Target, a bacterial protein with a xylose isomerase-like TIM barrel domain: MRLGIFSKTFERPTLEENLDAVKATGLSVIQFNLSCAGLPSLPHEIDLETAVYIREECEKRHLHIAAVSGTFNMIHPDRQRLRGDIRRFRQLAAMCHSMGTSVITLCTGTRDKDNMWREHPDNDSQEAWDDLLTTLHEVVNMAEEFELELAIEPEPANVISDAVKARRLLDTMDSPRLKVVLDAANLFSPTERRPLAEVIGQALSLLSEHVIIAHAKDYSTVDGLHYTAAGTGELDYKAYMKLLHAYHFKGPLILHGLHERQVPQSVSYLKSQITEAML

Starting design, a 65-residue minibinder: GLASLKHALDFRFRRLGRLLRRYLEADGEAAEEYAEQIANVDKEIKYLQRKLIDAIDNGLTDDDD

Folding the sequences together gives this model.
């Protein structure tokens, strides 16, 4: 299990300085954000020379791009906006191998027009589910064409908000291209009565064969639910790491949701928890 | 060293040329996005040019590669 980080954790004026900052942490794996290369997160076009430049600058620093973030609202209620995002997604998909990765991460989206991370009551409707399947079939076809994997992250405010829904999506789509990002903090719900460790265990029982990336962020319920750096919140990381080990997770564990000054402490904390989980 | 800065700057000049060609061919939202990318690349060029000038003034050479 290798530690990695979101490249956007380090804000710098240039790609080269961003990647230097990642290298300085001692980590060698990234989930890459196109904004670090001065691009929109889902640009109208990525030219080949730019994709190759990103790959080469990572290789010079011995950095591996485990995945690129290609998130868009797959059920956006504005049809024109959705069609545009699918077209932009295709441009990203076509350039992934040249950029040095074969994995795109996604979330599923919400019916909220203005904020993809805001829950909406219509997210539980049959119509939202059917629209998700329609969009997902289109992007899975692109993943087949370009030989990619698409890793869906369950997200509390989106259509796929938990492991049971994720399992159902995987069974319905029945595609070897469809994989999962597991973020244990995203499995927390204030209405869930089971300890979170049992919810993580259920998620791994349902999804472990499809989980190719895990995220390391934390949460706090003080003054309302919010996300924090790994090791600074309420997540039982000892249980989380033991469960990942028991289910034979071999993918990267990616630090997420933290300020760059917190990275040394969170990395040290996670290394300790991973080591203890293997004893 | 100077070689790494020159390499980064050369990439930005080539990228600017490609973006300008795409911008001149584009309409609507595509043209607006290309214009935004052009503005971003111009900002990076100015930043890198300033760093290159500072490096020369501090005695760095191409031999640092």
């Amino acid at each position: 299990m290798r530690l990695g980080i979101f490249s956007k954790t380090f804000e710098r004026p240039t790609l080269e300085e961003n990647l230097d900052a990642v290298k300085a942490t001692g980590l060698s794996v990234i989930q890459f954000n196109l904004s670090c290369a001065g691009l929109p997160s889902l640009p109208h076009e990525i030219d080949l020379e730019t994709a190759v430049y990103i790959r080469e600058e990572c290789e010079k620093r011995h950095l591996h791009i485990a995945a690129v973030s290609g998130t868009f609202n797959m059920i956006h209620p504005d049809r024109q906006r959705l069609r545009g995002d699918i077209r932009r997604f295709r441009q990203l998909a076509a350039m992934c191998h040249s950029m040095g990765t074969s994995v795109i991460t996604l979330c599923t989206g919400t019916r909220d027009k203005d904020n993809m991370w805001r829950e909406h009551p219509d997210n539980d409707s049959q119509e939202a589910w059917d629209d998700l399947l329609t969009t997902l079939h289109e992007v899975v076809n692109m993943a087949e064409e370009f030989e990619l994997e698409l890793a869906i992250e369950p997200e509390p405010a989106n259509v796929i908000s938990d492991a049971v829904k994720a399992r159902r999506l995987l069974d319905t789509m029945d595609s070897p291209r469809l994989k999962v990002v597991l973020d244990a903090a995203n499995l927390f719900s204030p209405t869930e009565r089971r300890p979170l460790a049992e919810v993580i265990g259920q998620a791994l029982s349902l999804l472990s064969e499809h989980v190719i990336i895990a995220h390391a962020k934390d949460y706090s319920t003080v003054d309302g639910l919010h996300y924090t750096a790994a090791g600074t919140g309420e997540l039982d990381y000892k249980a989380y790491m033991k469960l990942l080990h028991a289910y034979h997770f071999k993918g990267p564990l990616i630090l997420h949701g933290l300020h760059e000054r917190q990275v040394p402490q969170s990395v040290s904390y996670l290394k300790s928890q991973i080591t203890e989980a293997m004893l | 060293g100077l070689a790494s800065l020159k390499h980064a700057l050369d990439f930005r000049f080539r990228r600017l040329g490609r973006l300008l060609r795409r911008y001149l061919e584009a309409d609507g939202e595509a043209a607006e996005e290309y214009a935004e990318q052009i503005a971003n690349v111009d900002k990076e060029i100015k930043y890198l040019q300033r760093k290159l000038i500072d490096a020369i003034d501090n005695g760095l050479t191409d031999d640092d590669d």

The site on the target combined helical residues (Leu15, Glu16, Glu17, Glu49, Thr50, Tyr53, Glu57, Lys60, Arg88) with loop residues (Pro13, Thr14, Gly38, Leu39, Pro40, Pro43, His44, Glu45, Asp47). The binder met it with two helices and the loop between them. All structures and binding effects here were predicted from modelled interfaces, not measured.

## Candidate 1: Phe11→Leu + Arg12→His + Arg15→Tyr

The binder bearing these helix 1 mutations was predicted to stick about as well as the starting design, which was kept. Phe11 had rested against the target's Glu49, Thr50 and Tyr53, Arg12 had bonded to its Glu16 and Tyr53, and Arg15 had grazed its Leu39 and Thr50. None of the replacements held a lasting contact. The binder docked differently, so the tie said little about these residues in the original pose.

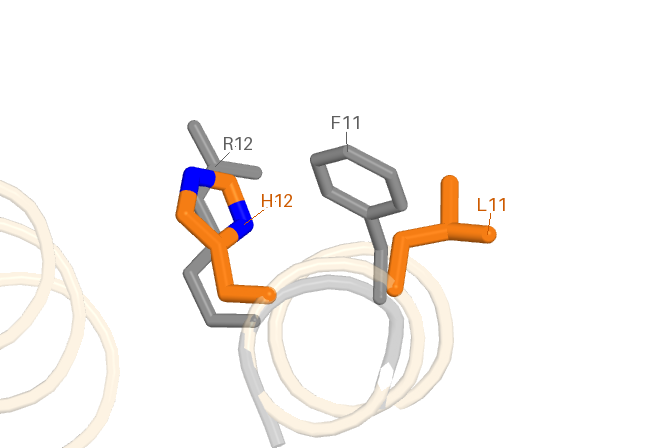
Phe11→Leu + Arg12→His, with the old binder laid onto the new pose, old side chains gray and new ones orange; no target residue (blue in close-ups) is near enough to be drawn. In every panel, a dashed line is a polar contact in that particular model; some don't hold up in repeat predictions, and the text doesn't count them.

## Candidate 2: Glu44→Gln

With Glu44→Gln in helix 2, predicted affinity improved greatly over the starting design, making this the best design so far. Both side chains only brushed the target's Pro13 and Gly38, so the contacts did not explain the gain. Removing a negative charge near an acid-rich surface may have helped.

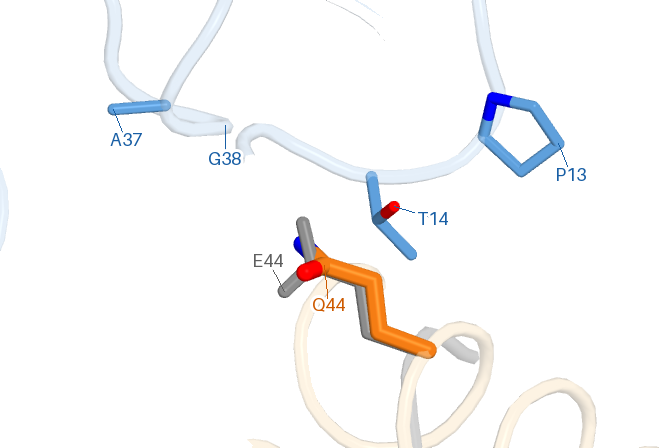
Glu44→Gln with target Pro13, Thr14, Ala37 and Gly38.

## Candidate 3: His7→Leu + Ala8→Ser

Predicted binding strength for this helix 1 variant was far lower than for the best design so far. His7 had lain against the target's Tyr53 and hydrogen-bonded to its Lys60, and leucine did neither. Ser8 made a hydrogen bond to target Glu16, which alanine had only skimmed. The lost histidine contacts were a plausible cause, though neither mutation was tried alone.

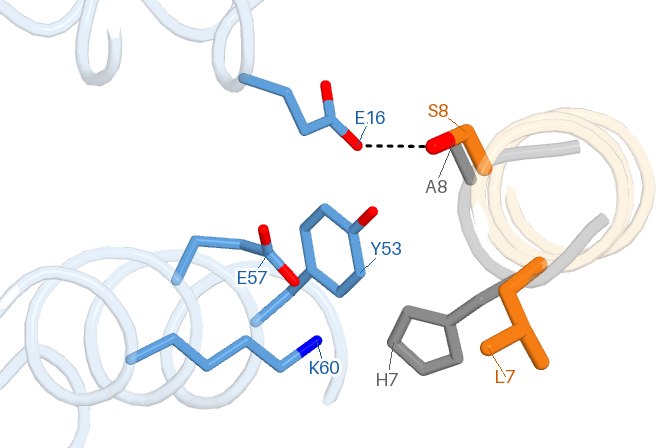
His7→Leu + Ala8→Ser with target Glu16, Tyr53, Glu57 and Lys60.

## Candidate 4: Ala30→Phe + Gln37→Ile

The computed verdict on this pair was improved binding, and both mutations were carried forward. Phe30, in the binder's loop, took over alanine's contact with target His44, while Ile37 in helix 2 took over glutamine's with target Pro40. Greater hydrophobic surface against those rings may have helped, but the credit could not be divided. The gain came although binder Arg18 stopped packing against target Asp47, and binder Glu33 against target Pro43.

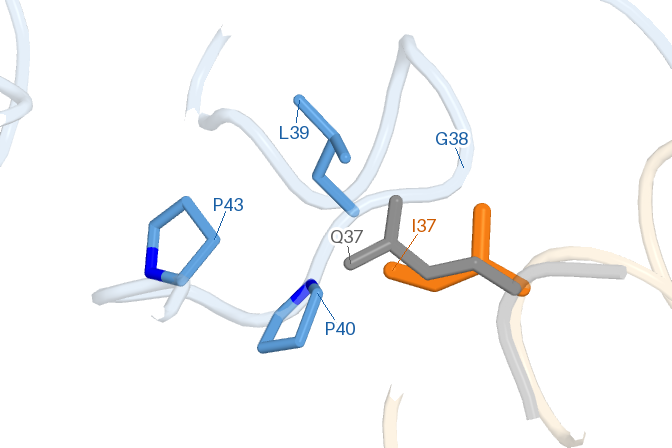
Gln37→Ile with target Gly38, Leu39, Pro40 and Pro43.

## Candidate 5: Arg15→Val + Arg18→Tyr + Tyr47→Arg

The binder bearing these mutations was predicted to stick far worse than the best design so far. In helix 1, Arg15 had hydrogen-bonded to the backbone of target Ala37, and Arg18 had formed salt bridges with target Asp47 and Glu49. In helix 2, Tyr47 had covered the target's Pro13, Thr14 and Glu17, hydrogen-bonding to the last. The variant could not be placed reliably, and no single mutation could be blamed.

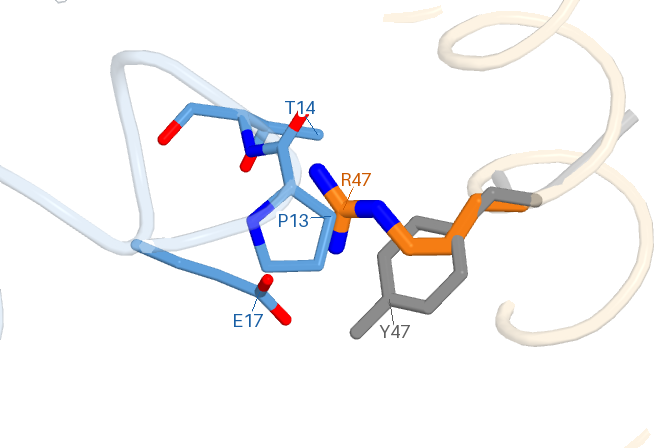
Tyr47→Arg, laid onto the earlier design's pose, with target Pro13, Thr14 and Glu17.

## Candidate 6: Glu33→Leu

With Glu33→Leu in helix 2, modelled affinity diminished sharply versus the best design so far. The glutamate had touched target Pro40, hydrogen-bonded to the backbone of target His44 and formed a salt bridge with target Arg88. Leucine merely leaned on His44, and binder Arg15, Tyr34 and Ile37 also lost contacts. This suggested that the carboxylate helped seat the surrounding interface.

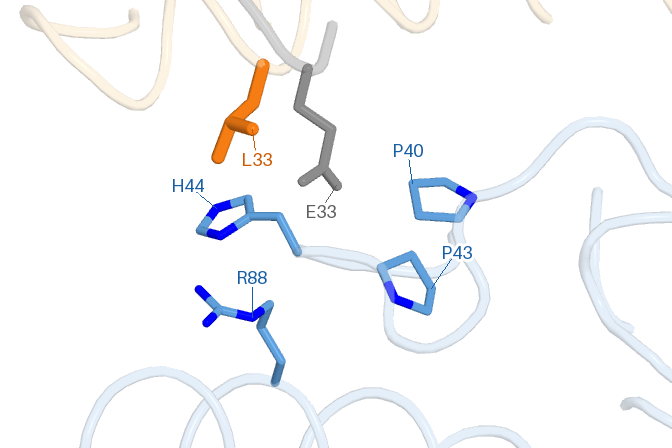
Glu33→Leu with target Pro40, Pro43, His44 and Arg88.

## Candidate 7: Arg12→Phe + Arg15→Gln + Glu33→Lys

Expected binding strength for this variant was much lower than for the best design so far. The binder moved to another pose, where none of the new residues engaged the target consistently. Gone were Arg12's salt bridge to target Glu16, Arg15's bond to target Ala37 and all of Glu33's contacts. In the old pose, Lys33 would probably have been repelled by target Arg88, though its effect was not isolated.

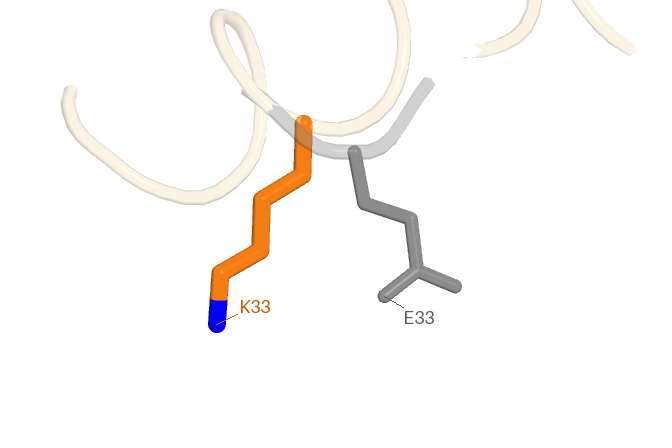
Glu33→Lys, with the old binder laid onto the new pose and no target residue near enough to be drawn.

## Candidate 8: His7→Phe + Arg12→Ile

The modelled verdict on this pair was greatly reduced binding relative to the best design so far. No dependable pose emerged. Phenylalanine kept a ring but could not make His7's hydrogen bond to target Lys60, and isoleucine could not pair with target Glu16 as Arg12 had. Either loss might have unsettled helix 1.

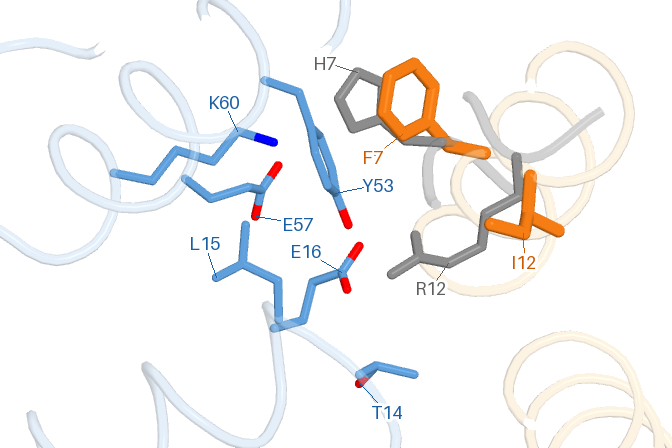
His7→Phe + Arg12→Ile with target Thr14, Leu15, Glu16, Tyr53, Glu57 and Lys60.

## Candidate 9: Glu33→Gln

The binder bearing Glu33→Gln was predicted to stick much less well than the best design so far. Glutamine kept the hydrogen bond to the target's His44 backbone and nestled against its Pro40, Pro43 and His44. However, the salt bridge to target Arg88 disappeared, as did binder Tyr34's packing against His44. Since the two side chains are nearly the same shape, the negative charge appeared to be what mattered, consistent with the leucine and lysine variants.

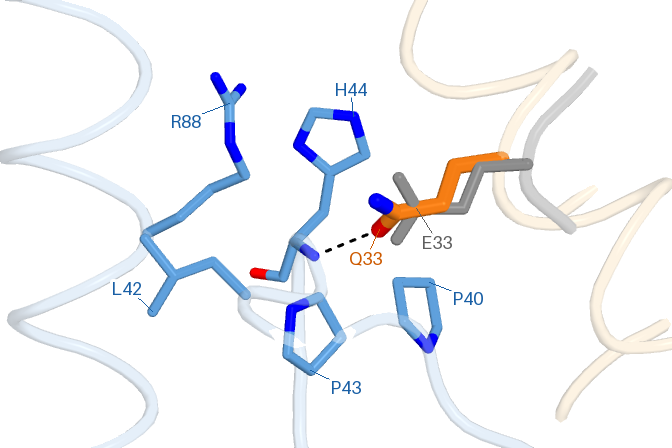
Glu33→Gln with target Pro40, Leu42, Pro43, His44 and Arg88.

## Candidate 10: Ile37→Arg

With Ile37→Arg, computed affinity fell steeply from the best design so far. Arginine retained the contact with target Pro40 and added a hydrogen bond to the backbone of target Glu45. Binder Arg12 also gained a bond to target Tyr53, and binder Glu33 a contact with target Pro43. These additions did not account for the drop, but confining a long, charged side chain against proline may have been costly.

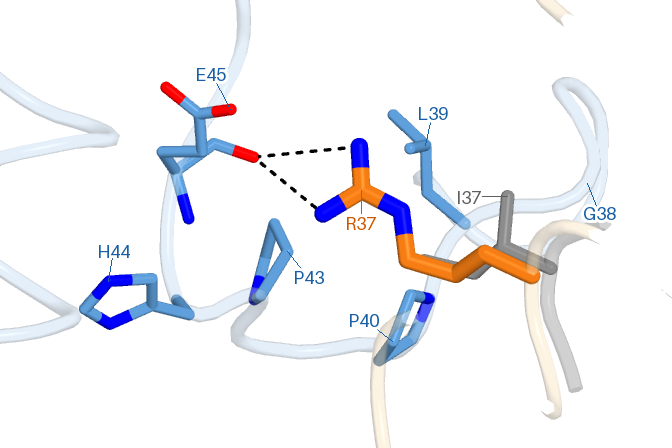
Ile37→Arg with target Gly38, Leu39, Pro40, Pro43, His44 and Glu45.

## Candidate 11: Arg15→Tyr + Asp27→Asn + Asn40→Thr

Predicted binding strength for this variant was higher, and it became the best design so far. Tyr15 gave up arginine's bond to target Ala37 and lightly touched target Leu39, Asp47 and Thr50. Loop position 27 still made no lasting contact, and position 40 in helix 2 still only grazed target Gly38.

New hydrogen bonds appeared elsewhere, from binder Glu33 and Tyr34 to target His44 and from binder Gln44 to the backbone of target Pro13. The gain may have come from better seating or from one less negative charge, and could not be assigned to one mutation.

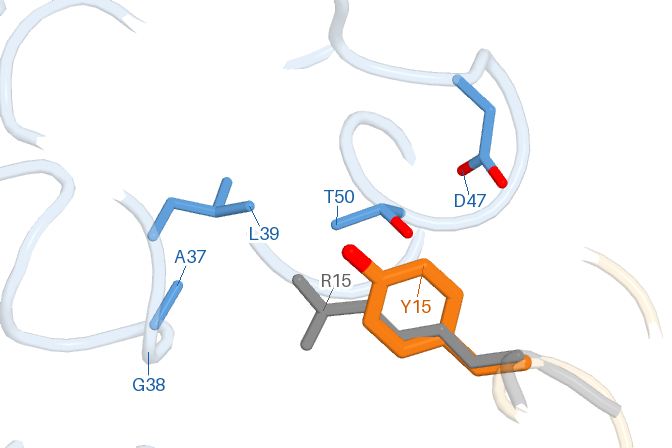
Arg15→Tyr with target Ala37, Gly38, Leu39, Asp47 and Thr50.

## Candidate 12: Arg12→Leu + Phe30→Leu

The predicted verdict on this pair was far weaker binding than for the best design so far. The binder found no convincing placement. The mutations removed both the charge that paired with target Glu16 and the ring that rested on target His44, so their effects could not be separated.

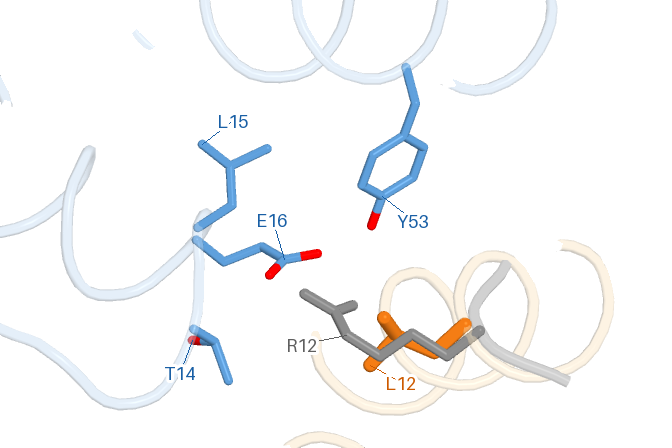
Arg12→Leu, laid onto the earlier design's pose, with target Thr14, Leu15, Glu16 and Tyr53.

## Candidate 13: Arg12→Gln

The binder bearing Arg12→Gln was expected to stick far worse than the best design so far. Glutamine is polar but shorter and neutral, and cannot form arginine's salt bridge with target Glu16. This mutation alone left the pose uncertain, suggesting that the charge pair anchored helix 1.

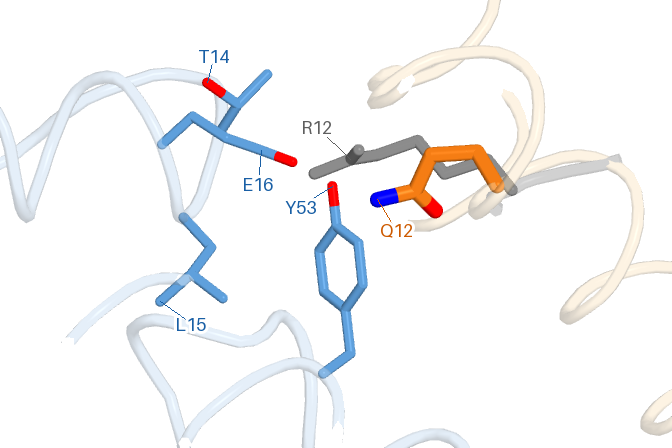
Arg12→Gln, laid onto the earlier design's pose, with target Thr14, Leu15, Glu16 and Tyr53.

## Candidate 14: Arg18→Lys

With Arg18→Lys, predicted affinity was roughly retained from the best design so far, which stayed in place. Arginine had formed a salt bridge with target Asp47 and lain against target Glu49, while lysine formed salt bridges with both. This acidic patch seemed to accept either positive side chain.

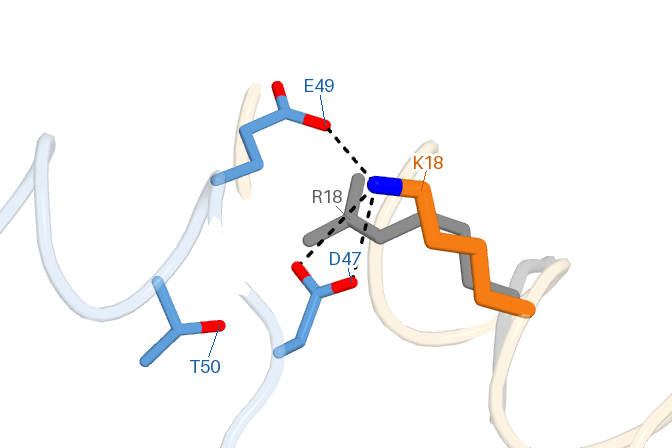
Arg18→Lys with target Asp47, Glu49 and Thr50.

## Candidate 15: Arg12→Tyr

Computed binding strength for the Arg12→Tyr variant was far below that of the best design so far. A ring and hydroxyl apparently could not replace the salt bridge to target Glu16, and no reliable pose was found. Every variant that replaced Arg12 changed or lost the pose, including the histidine-bearing one that tied with the starting design.

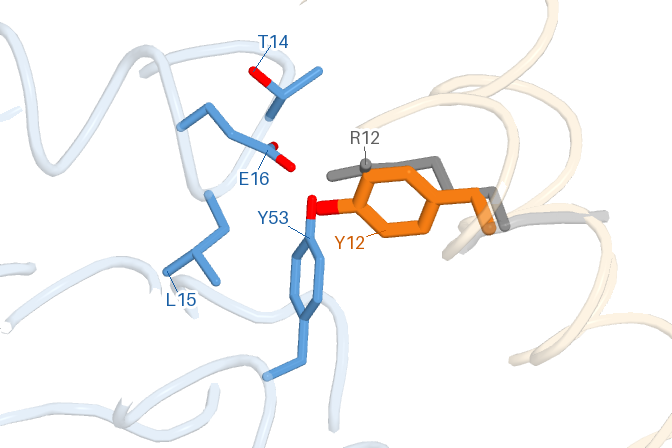
Arg12→Tyr, laid onto the earlier design's pose, with target Thr14, Leu15, Glu16 and Tyr53.

## Final design

The best design overall was candidate 11: GLASLKHALDFRFRYLGRLLRRYLEANGEFAEEYAEIIATVDKQIKYLQRKLIDAIDNGLTDDDD

It carried Arg15→Tyr + Asp27→Asn + Ala30→Phe + Gln37→Ile + Asn40→Thr + Glu44→Gln. Its interface was modelled with confidence, and it was predicted to bind far better than the starting design.

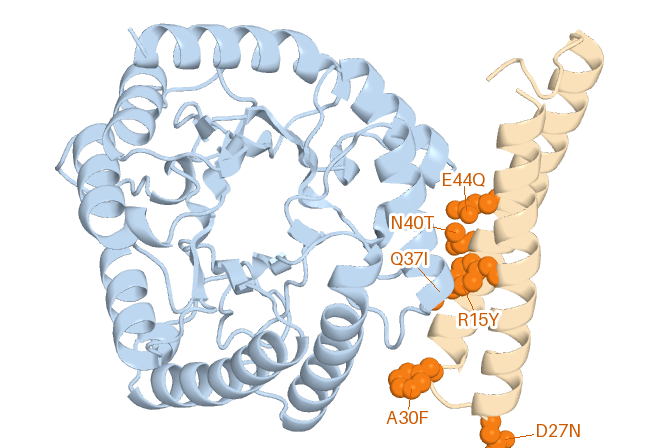
The final complex, target pale blue and binder pale orange, with side chains that differ from the start as orange spheres.

## What the target wants

The predictions favored two charged anchors on the binder: Arg12 against target Glu16, and Glu33 against target Arg88 and His44. They also favored neutral glutamine over glutamate at binder position 44, and accepted arginine or lysine at position 18, facing target Asp47 and Glu49. Hydrophobic Phe30 and Ile37, against target His44 and Pro40, were favored as a pair.

Other binder contacts in the final model were not tested singly. His7 and Phe11 met target Tyr53, with His7 also bonding to Lys60. Arg22 paired with target Glu45 and Asp47, Tyr34 bonded to target His44, and Tyr47, Leu48 and Lys51 covered the target's Pro13, Thr14 and Glu17.

The predictions argued against removing the charge at binder position 12 or 33, against arginine at 37 and, less firmly, against hydrophobic replacements for His7.